Scientist: The target is the plasmid stabilization system protein ParE from Actinomyces ruminicola: MYQVVVLQSVRKTMSAINAQLINELNAPEAADRLTEAIIRTVDSLSTMPYRHPVYRPSRSLRHEYRYARARSHLVFYRIDQAEQVVTVTHIVHSSRDLDSHLD

The starting minibinder is: DQLELLRRVAAEFRPILVAGRARDLKGLTPEIGERVLAAAVAAVERELRARPGKPPLTEEGVAAMLTYHFLLTFVREREARQ

The two are predicted to dock like this:
Amino acid sequence: MYQVVVLQSVRKTMSAINAQLINELNAPEAADRLTEAIIRTVDSLSTMPYRHPVYRPSRSLRHEYRYARARSHLVFYRIDQAEQVVTVTHIVHSSRDLDSHLD
Amino acid sequence: DQLELLRRVAAEFRPILVAGRARDLKGLTPEIGERVLAAAVAAVERELRARPGKPPLTEEGVAAMLTYHFLLTFVREREARQ
Repeated sequence: MYQVVVLQSVRKTMSAINAQLINELNAPEAADRLTEAIIRTVDSLSTMPYRHPVYRPSRSLRHEYRYARARSHLVFYRIDQAEQVVTVTHIVHSSRDLDSHLD
Repeated sequence: DQLELLRRVAAEFRPILVAGRARDLKGLTPEIGERVLAAAVAAVERELRARPGKPPLTEEGVAAMLTYHFLLTFVREREARQ
């Protein structure tokens, strides 16, 4: 099993997405469903993290990223096999320019 | 002191996480919420103690960390009861 580490910036992003759905869009049930989906996806990365596709960028990135979908969002992560650690680095809405949000 | 900040944030967020806002989280009761909150605070405390040399977190940062651990703990405990 891999240890899953979630960057603090990702935890802040989750909080911001949740706040937007609740406060700006008046969609508290959608906020709960999305947040729960993200948590389940992140937690699932402790097992078989190589099962998800490698992101193929249009520009050179410093790291190889993999991603898993949680509803309308993509959870990006890196695998450190030597340390047995998965690091969750980004959560991005699937409609956004992904290259500009990574690295 | 980051541990004192955690105590203040936990007290501020307790009504929201445990009793305040209605949430679409099947199985969340006040009793479960209090236990999950206590576990989440302990998890944040362990993380703060394991971060020597890192910059101190803001109140917003501690709140995000606490909320994440609360939800993760809740989801894991619910799945374990299945």

Colleague: All structures and binding outcomes here are computed predictions, and none has been measured.

Scientist: What does Q82→R do, at the binder's C-terminus?

Colleague: It is predicted to weaken binding. Q82 has no lasting contact with ParE, and the variant cannot be placed reliably, so the contacts leave this loss unexplained.

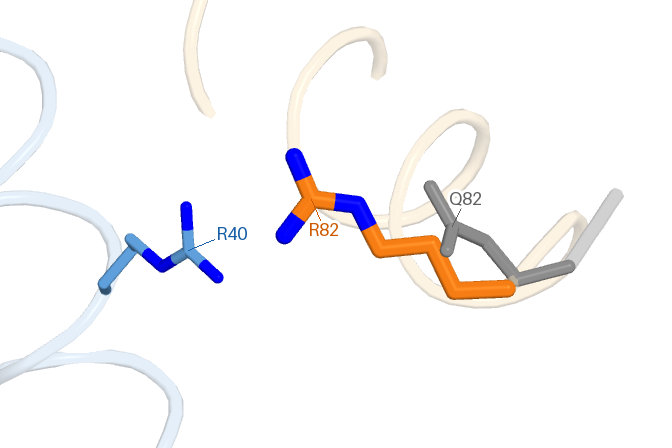
Q82→R with target R40, showing the old side chain in gray, the new one in orange and the target in blue. Dashes in these pictures mark polar contacts in a single prediction; the description keeps to bonds found in a majority of the models.

Scientist: And Y68→V, in the binder's third helix?

Colleague: A large predicted loss. The tyrosine lies against ParE's V6, M14, I39 and R11, a mostly hydrophobic patch. With valine the binding mode becomes uncertain, probably because so short a side chain cannot cover that surface.

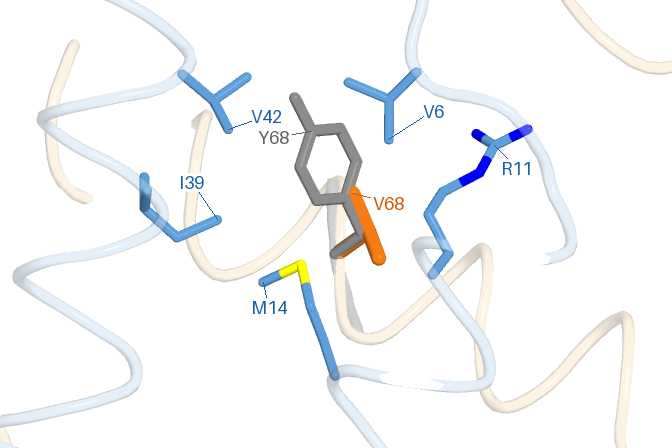
Y68→V laid onto the earlier pose, with target V6, R11, M14, I39 and V42.

Scientist: What about G61→T, earlier in that helix?

Colleague: That gives a predicted loss. G61 hydrogen-bonds through its backbone to target Q8. A branched threonine might disturb that approach, though the variant's placement is too uncertain to tell.

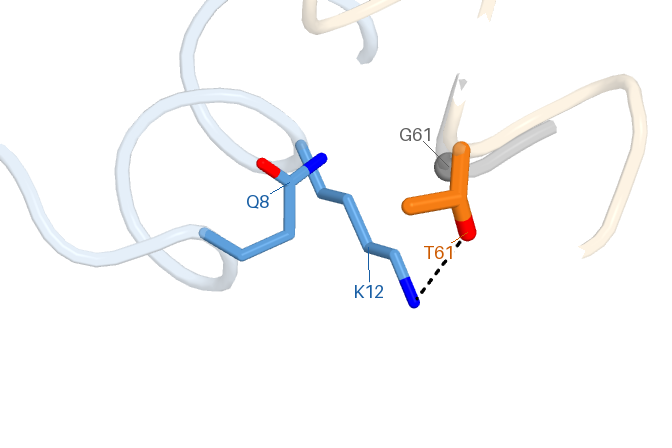
G61→T with target Q8 and K12.

Scientist: How does H69→F fare, also in helix 3?

Colleague: It is predicted to weaken binding greatly, leaving no dependable pose. H69 only grazes target R11, which hardly explains such a drop.

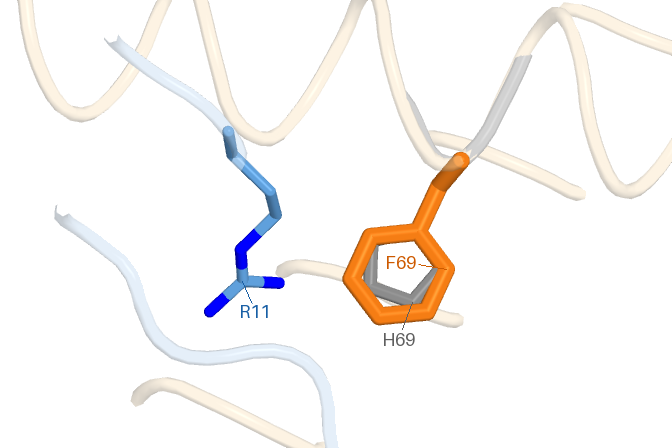
H69→F laid onto the earlier pose, with target R11.

Scientist: Further along, what about R76→N?

Colleague: The predicted loss is large. R76 rests against target D43 and forms a salt bridge with it. Asparagine is neutral and shorter, so it presumably cannot replace that pairing, and the docking becomes unreliable.

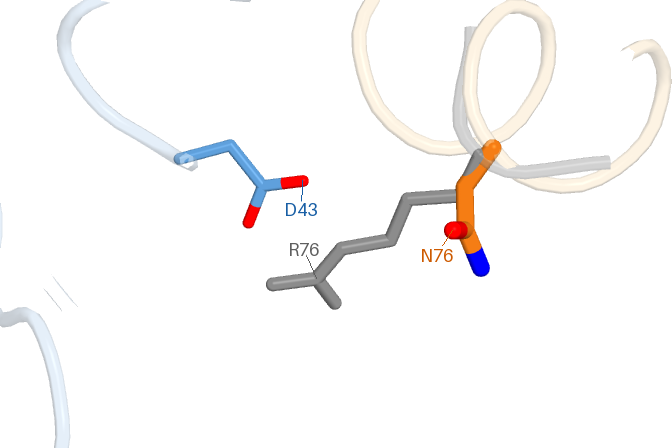
R76→N laid onto the earlier pose, with target D43.

Scientist: And R78→L, near the end of the helix?

Colleague: Another large predicted loss, with no clear binding mode. R78 makes a salt bridge with target E36, though it also sits near the positive R40. Leucine would remove both attraction and repulsion, and the attraction seems to matter more.

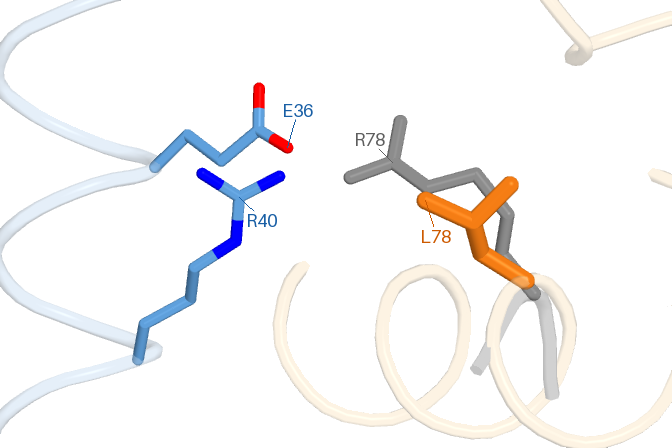
R78→L laid onto the earlier pose, with target E36 and R40.

Scientist: What happens with L72→I, in the middle of helix 3?

Colleague: It is predicted to weaken binding. Leucine touches target I39 and D43, while the isoleucine variant has no trustworthy placement. The two are equally large and hydrophobic, so branching next to the backbone may be the difficulty.

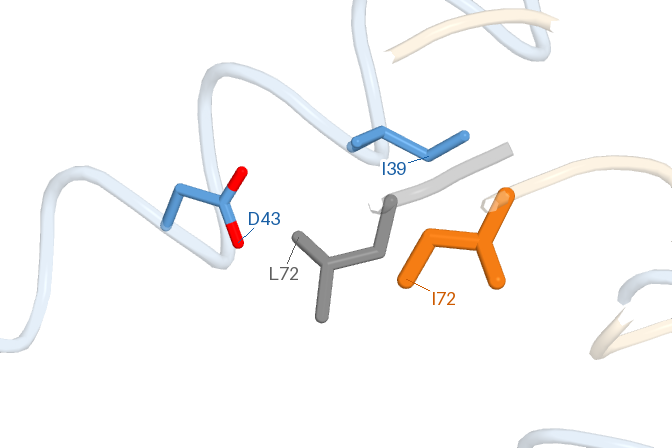
L72→I with target I39 and D43.

Scientist: What about E79→W, in the last turn of that helix?

Colleague: That brings a large predicted loss and an uncertain pose. E79 forms a salt bridge with target R40, despite lying near the negative D43. Tryptophan gives up that bridge and probably adds awkward bulk among charged residues.

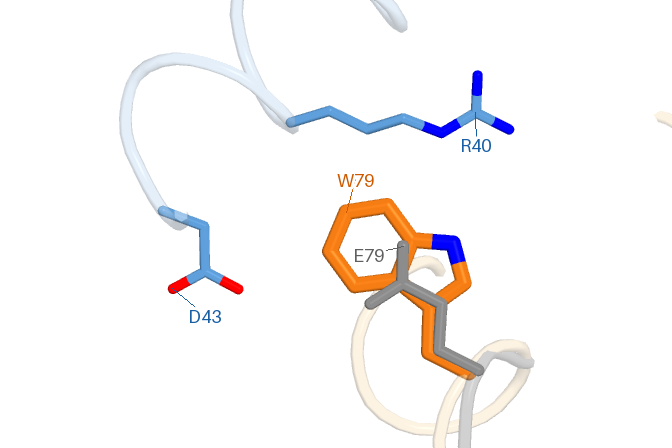
E79→W laid onto the earlier pose, with target R40 and D43.

Scientist: Back at position 68, how does Y68→I do?

Colleague: Predicted binding is much weaker, and the complex is poorly defined. Isoleucine apparently cannot replace the ring against target V6, R11, M14 and I39, suggesting that hydrophobicity alone is insufficient.

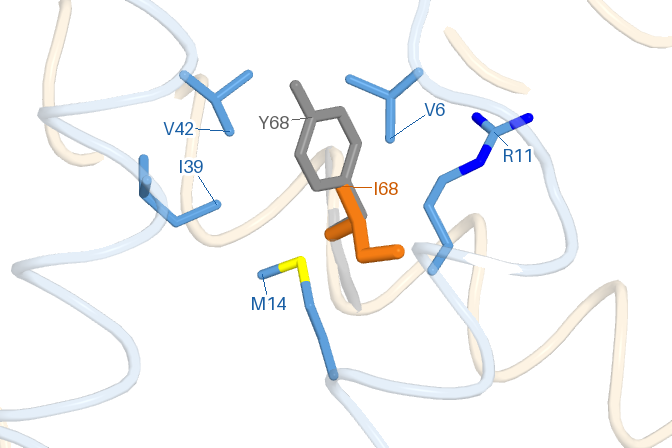
Y68→I laid onto the earlier pose, with target V6, R11, M14, I39 and V42.

Scientist: And Y68→W?

Colleague: A large predicted gain, making this the best design so far. Tryptophan keeps the contacts with target V6, R11 and M14, though not I39. Elsewhere, binder D24 meets target P28, binder V75 meets target E36, and the binder's K26 backbone hydrogen-bonds to target D32. Given the valine and isoleucine results, a broad aromatic ring likely seats the binder better.

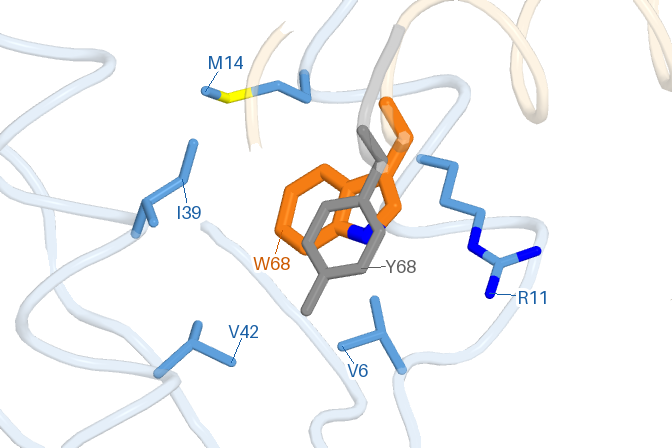
Y68→W with target V6, R11, M14, I39 and V42.

Scientist: With W68 in place, what does R23→N do in the first helix?

Colleague: It is predicted to weaken binding. R23 hydrogen-bonds to target N18 and leans against N18 and I22. Asparagine, probably too short, keeps no steady contact, and the binder's K26 also loses its bond to target D32.

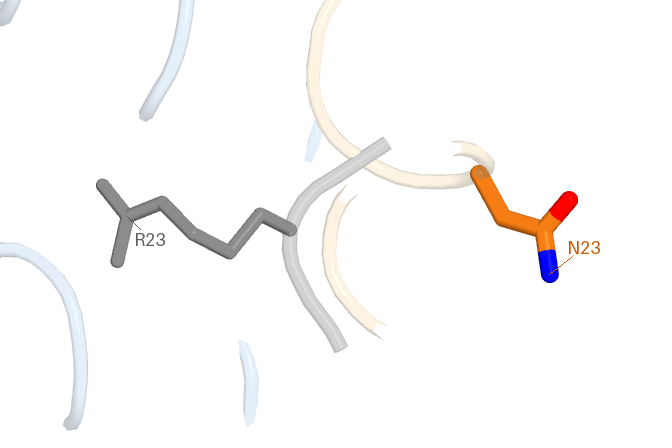
R23→N with the old binder laid onto the new pose and no target residue close enough to draw.

Scientist: What about L72→Q on the W68 design?

Colleague: A predicted gain, so it is carried forward. Like leucine in this design, glutamine touches target I39, but its amide adds a hydrogen bond to target D43. Binder W68 also picks up target I39 and V42, and binder E79 is no longer close to the like-charged target E36. Glutamine seems to suit this border between nonpolar and acidic surface.

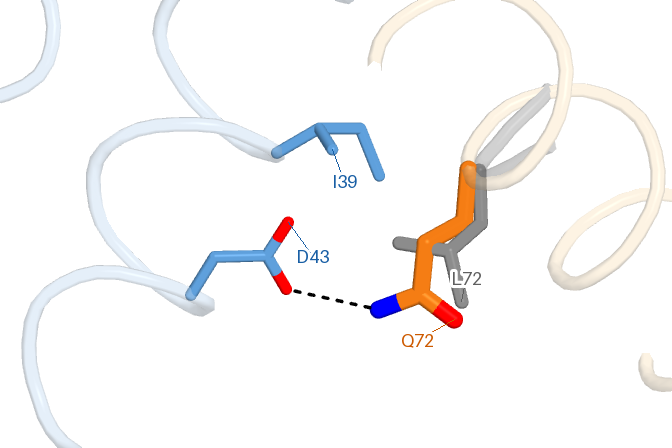
L72→Q with target I39 and D43.

Scientist: And adding M65→D, in helix 3?

Colleague: It is predicted to strengthen binding, and joins W68 and Q72 in the best design so far. Methionine only brushes target Q8 and R11. Aspartate sits against Q8, hydrogen-bonds to it and forms a salt bridge with R11. Those polar contacts plausibly outweigh binder W68 losing touch with target I39.

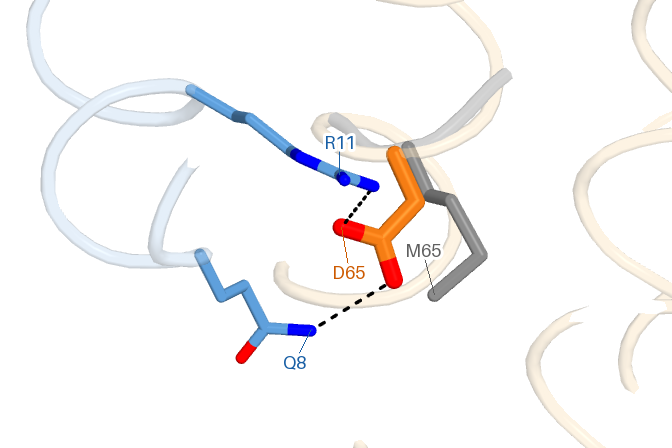
M65→D with target Q8 and R11.

Scientist: How does G61→D fare on that design?

Colleague: Predicted binding is about the same, so glycine stays. Aspartate trades the backbone bond to target Q8 for contact with Q8 and a salt bridge to target K12, while binder E79 loses some packing against target R40. These may cancel out. Despite the earlier threonine result, a side chain can fit here.

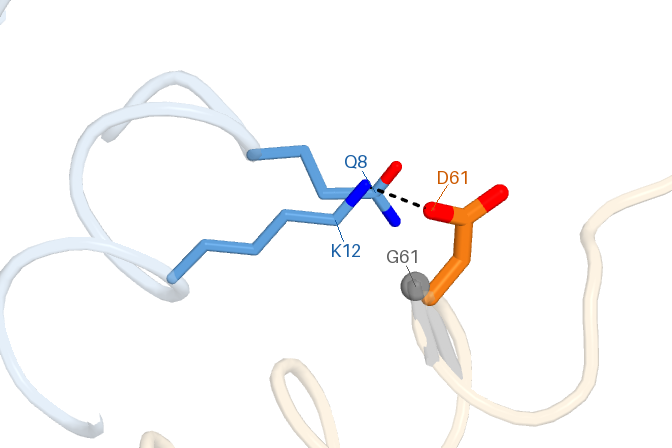
G61→D with target Q8 and K12.

Scientist: What about R78→K?

Colleague: That is a predicted loss. Arginine now bridges both D32 and E36 on ParE, whereas lysine reaches only E36. Binder R21 also loses its hydrogen bond to target N18. Arginine's longer reach and broader charged tip appear to matter beyond the charge itself.

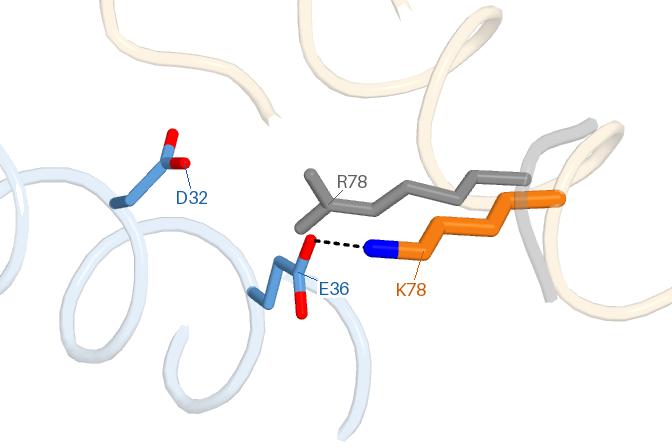
R78→K with target D32 and E36.

Scientist: And A39→Q, in the binder's second helix?

Colleague: There is essentially no predicted change, and alanine stays. Neither residue makes steady contact with ParE, which fits a position outside the interface.

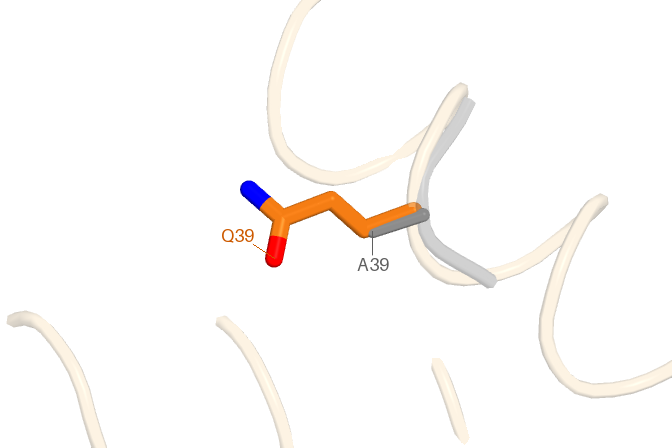
A39→Q, with no target residue close enough to draw.

Scientist: What does D65→S do?

Colleague: It leaves predicted binding about level, so aspartate is kept. Serine hydrogen-bonds to target Q8 and R11 without a salt bridge. The binder's G61 loses its bond to Q8, while its R21, L57 and W68 gain contacts with target I22, Q8 and I39, respectively. A short polar residue may therefore suffice, charged or not.

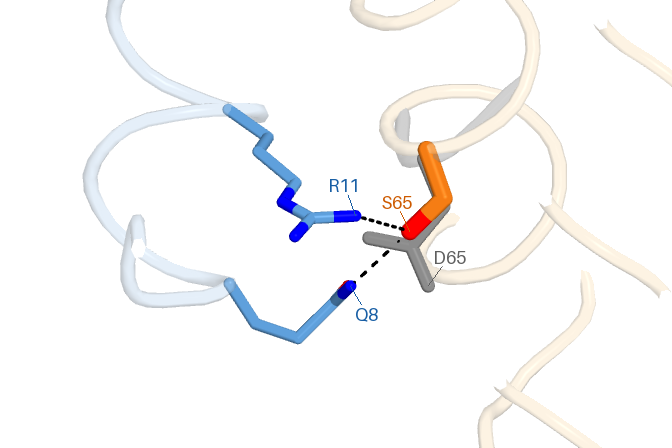
D65→S with target Q8 and R11.

Scientist: And E60→R, at the start of helix 3?

Colleague: The prediction is practically unchanged, and glutamate stays. E60 rests against target K12, while arginine puts a like charge nearby. That has no evident cost, perhaps because the side chain can turn toward solvent.

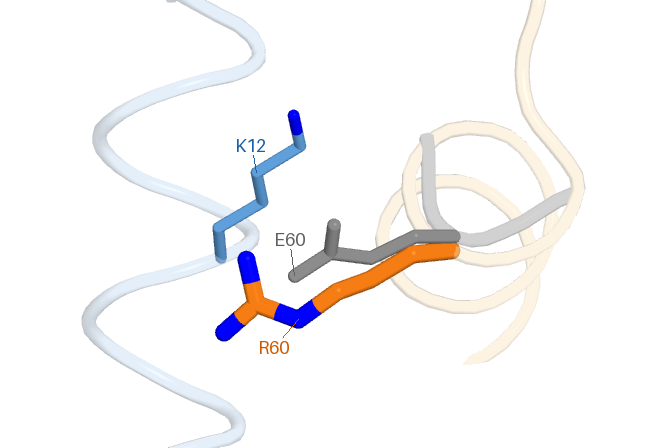
E60→R with target K12.

Scientist: Which design comes out best overall?

Colleague: The one with Y68→W, L72→Q and M65→D, which has a confidently modelled interface and a large predicted gain over the start: DQLELLRRVAAEFRPILVAGRARDLKGLTPEIGERVLAAAVAAVERELRARPGKPPLTEEGVAADLTWHFLQTFVREREARQ

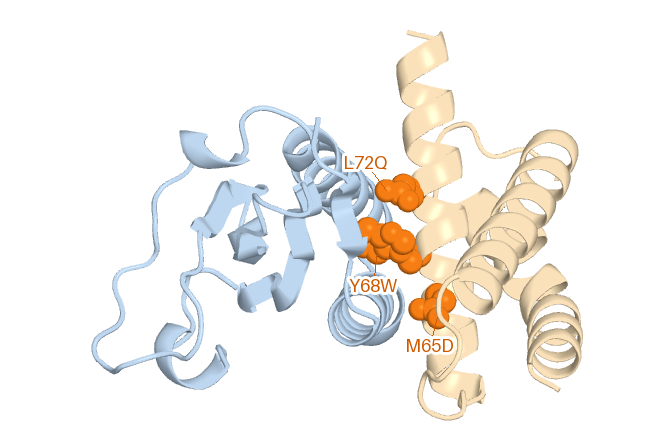
The final complex, with the target pale blue, the binder pale orange and the side chains that differ from the start as orange spheres.

Scientist: So what does ParE want from a binder?

Colleague: The predictions favor an interface carried mainly by helix 3, with a large aromatic at binder position 68, preferably tryptophan, against target V6, R11, M14 and V42. Around it they favor a short polar residue at 65 for target Q8 and R11, and glutamine at 72 for target I39 and D43.

Further along, they favor complementary charges: binder R76 for target D43, binder R78 for target D32 and E36, and binder E79 for target R40. In helix 1, arginine is preferred to asparagine at 23.

They disfavor valine or isoleucine at 68, threonine at 61, isoleucine at 72, lysine at 78, and neutral replacements for those salt-bridging residues. H69→F and Q82→R are also best avoided, for reasons the contacts do not reveal.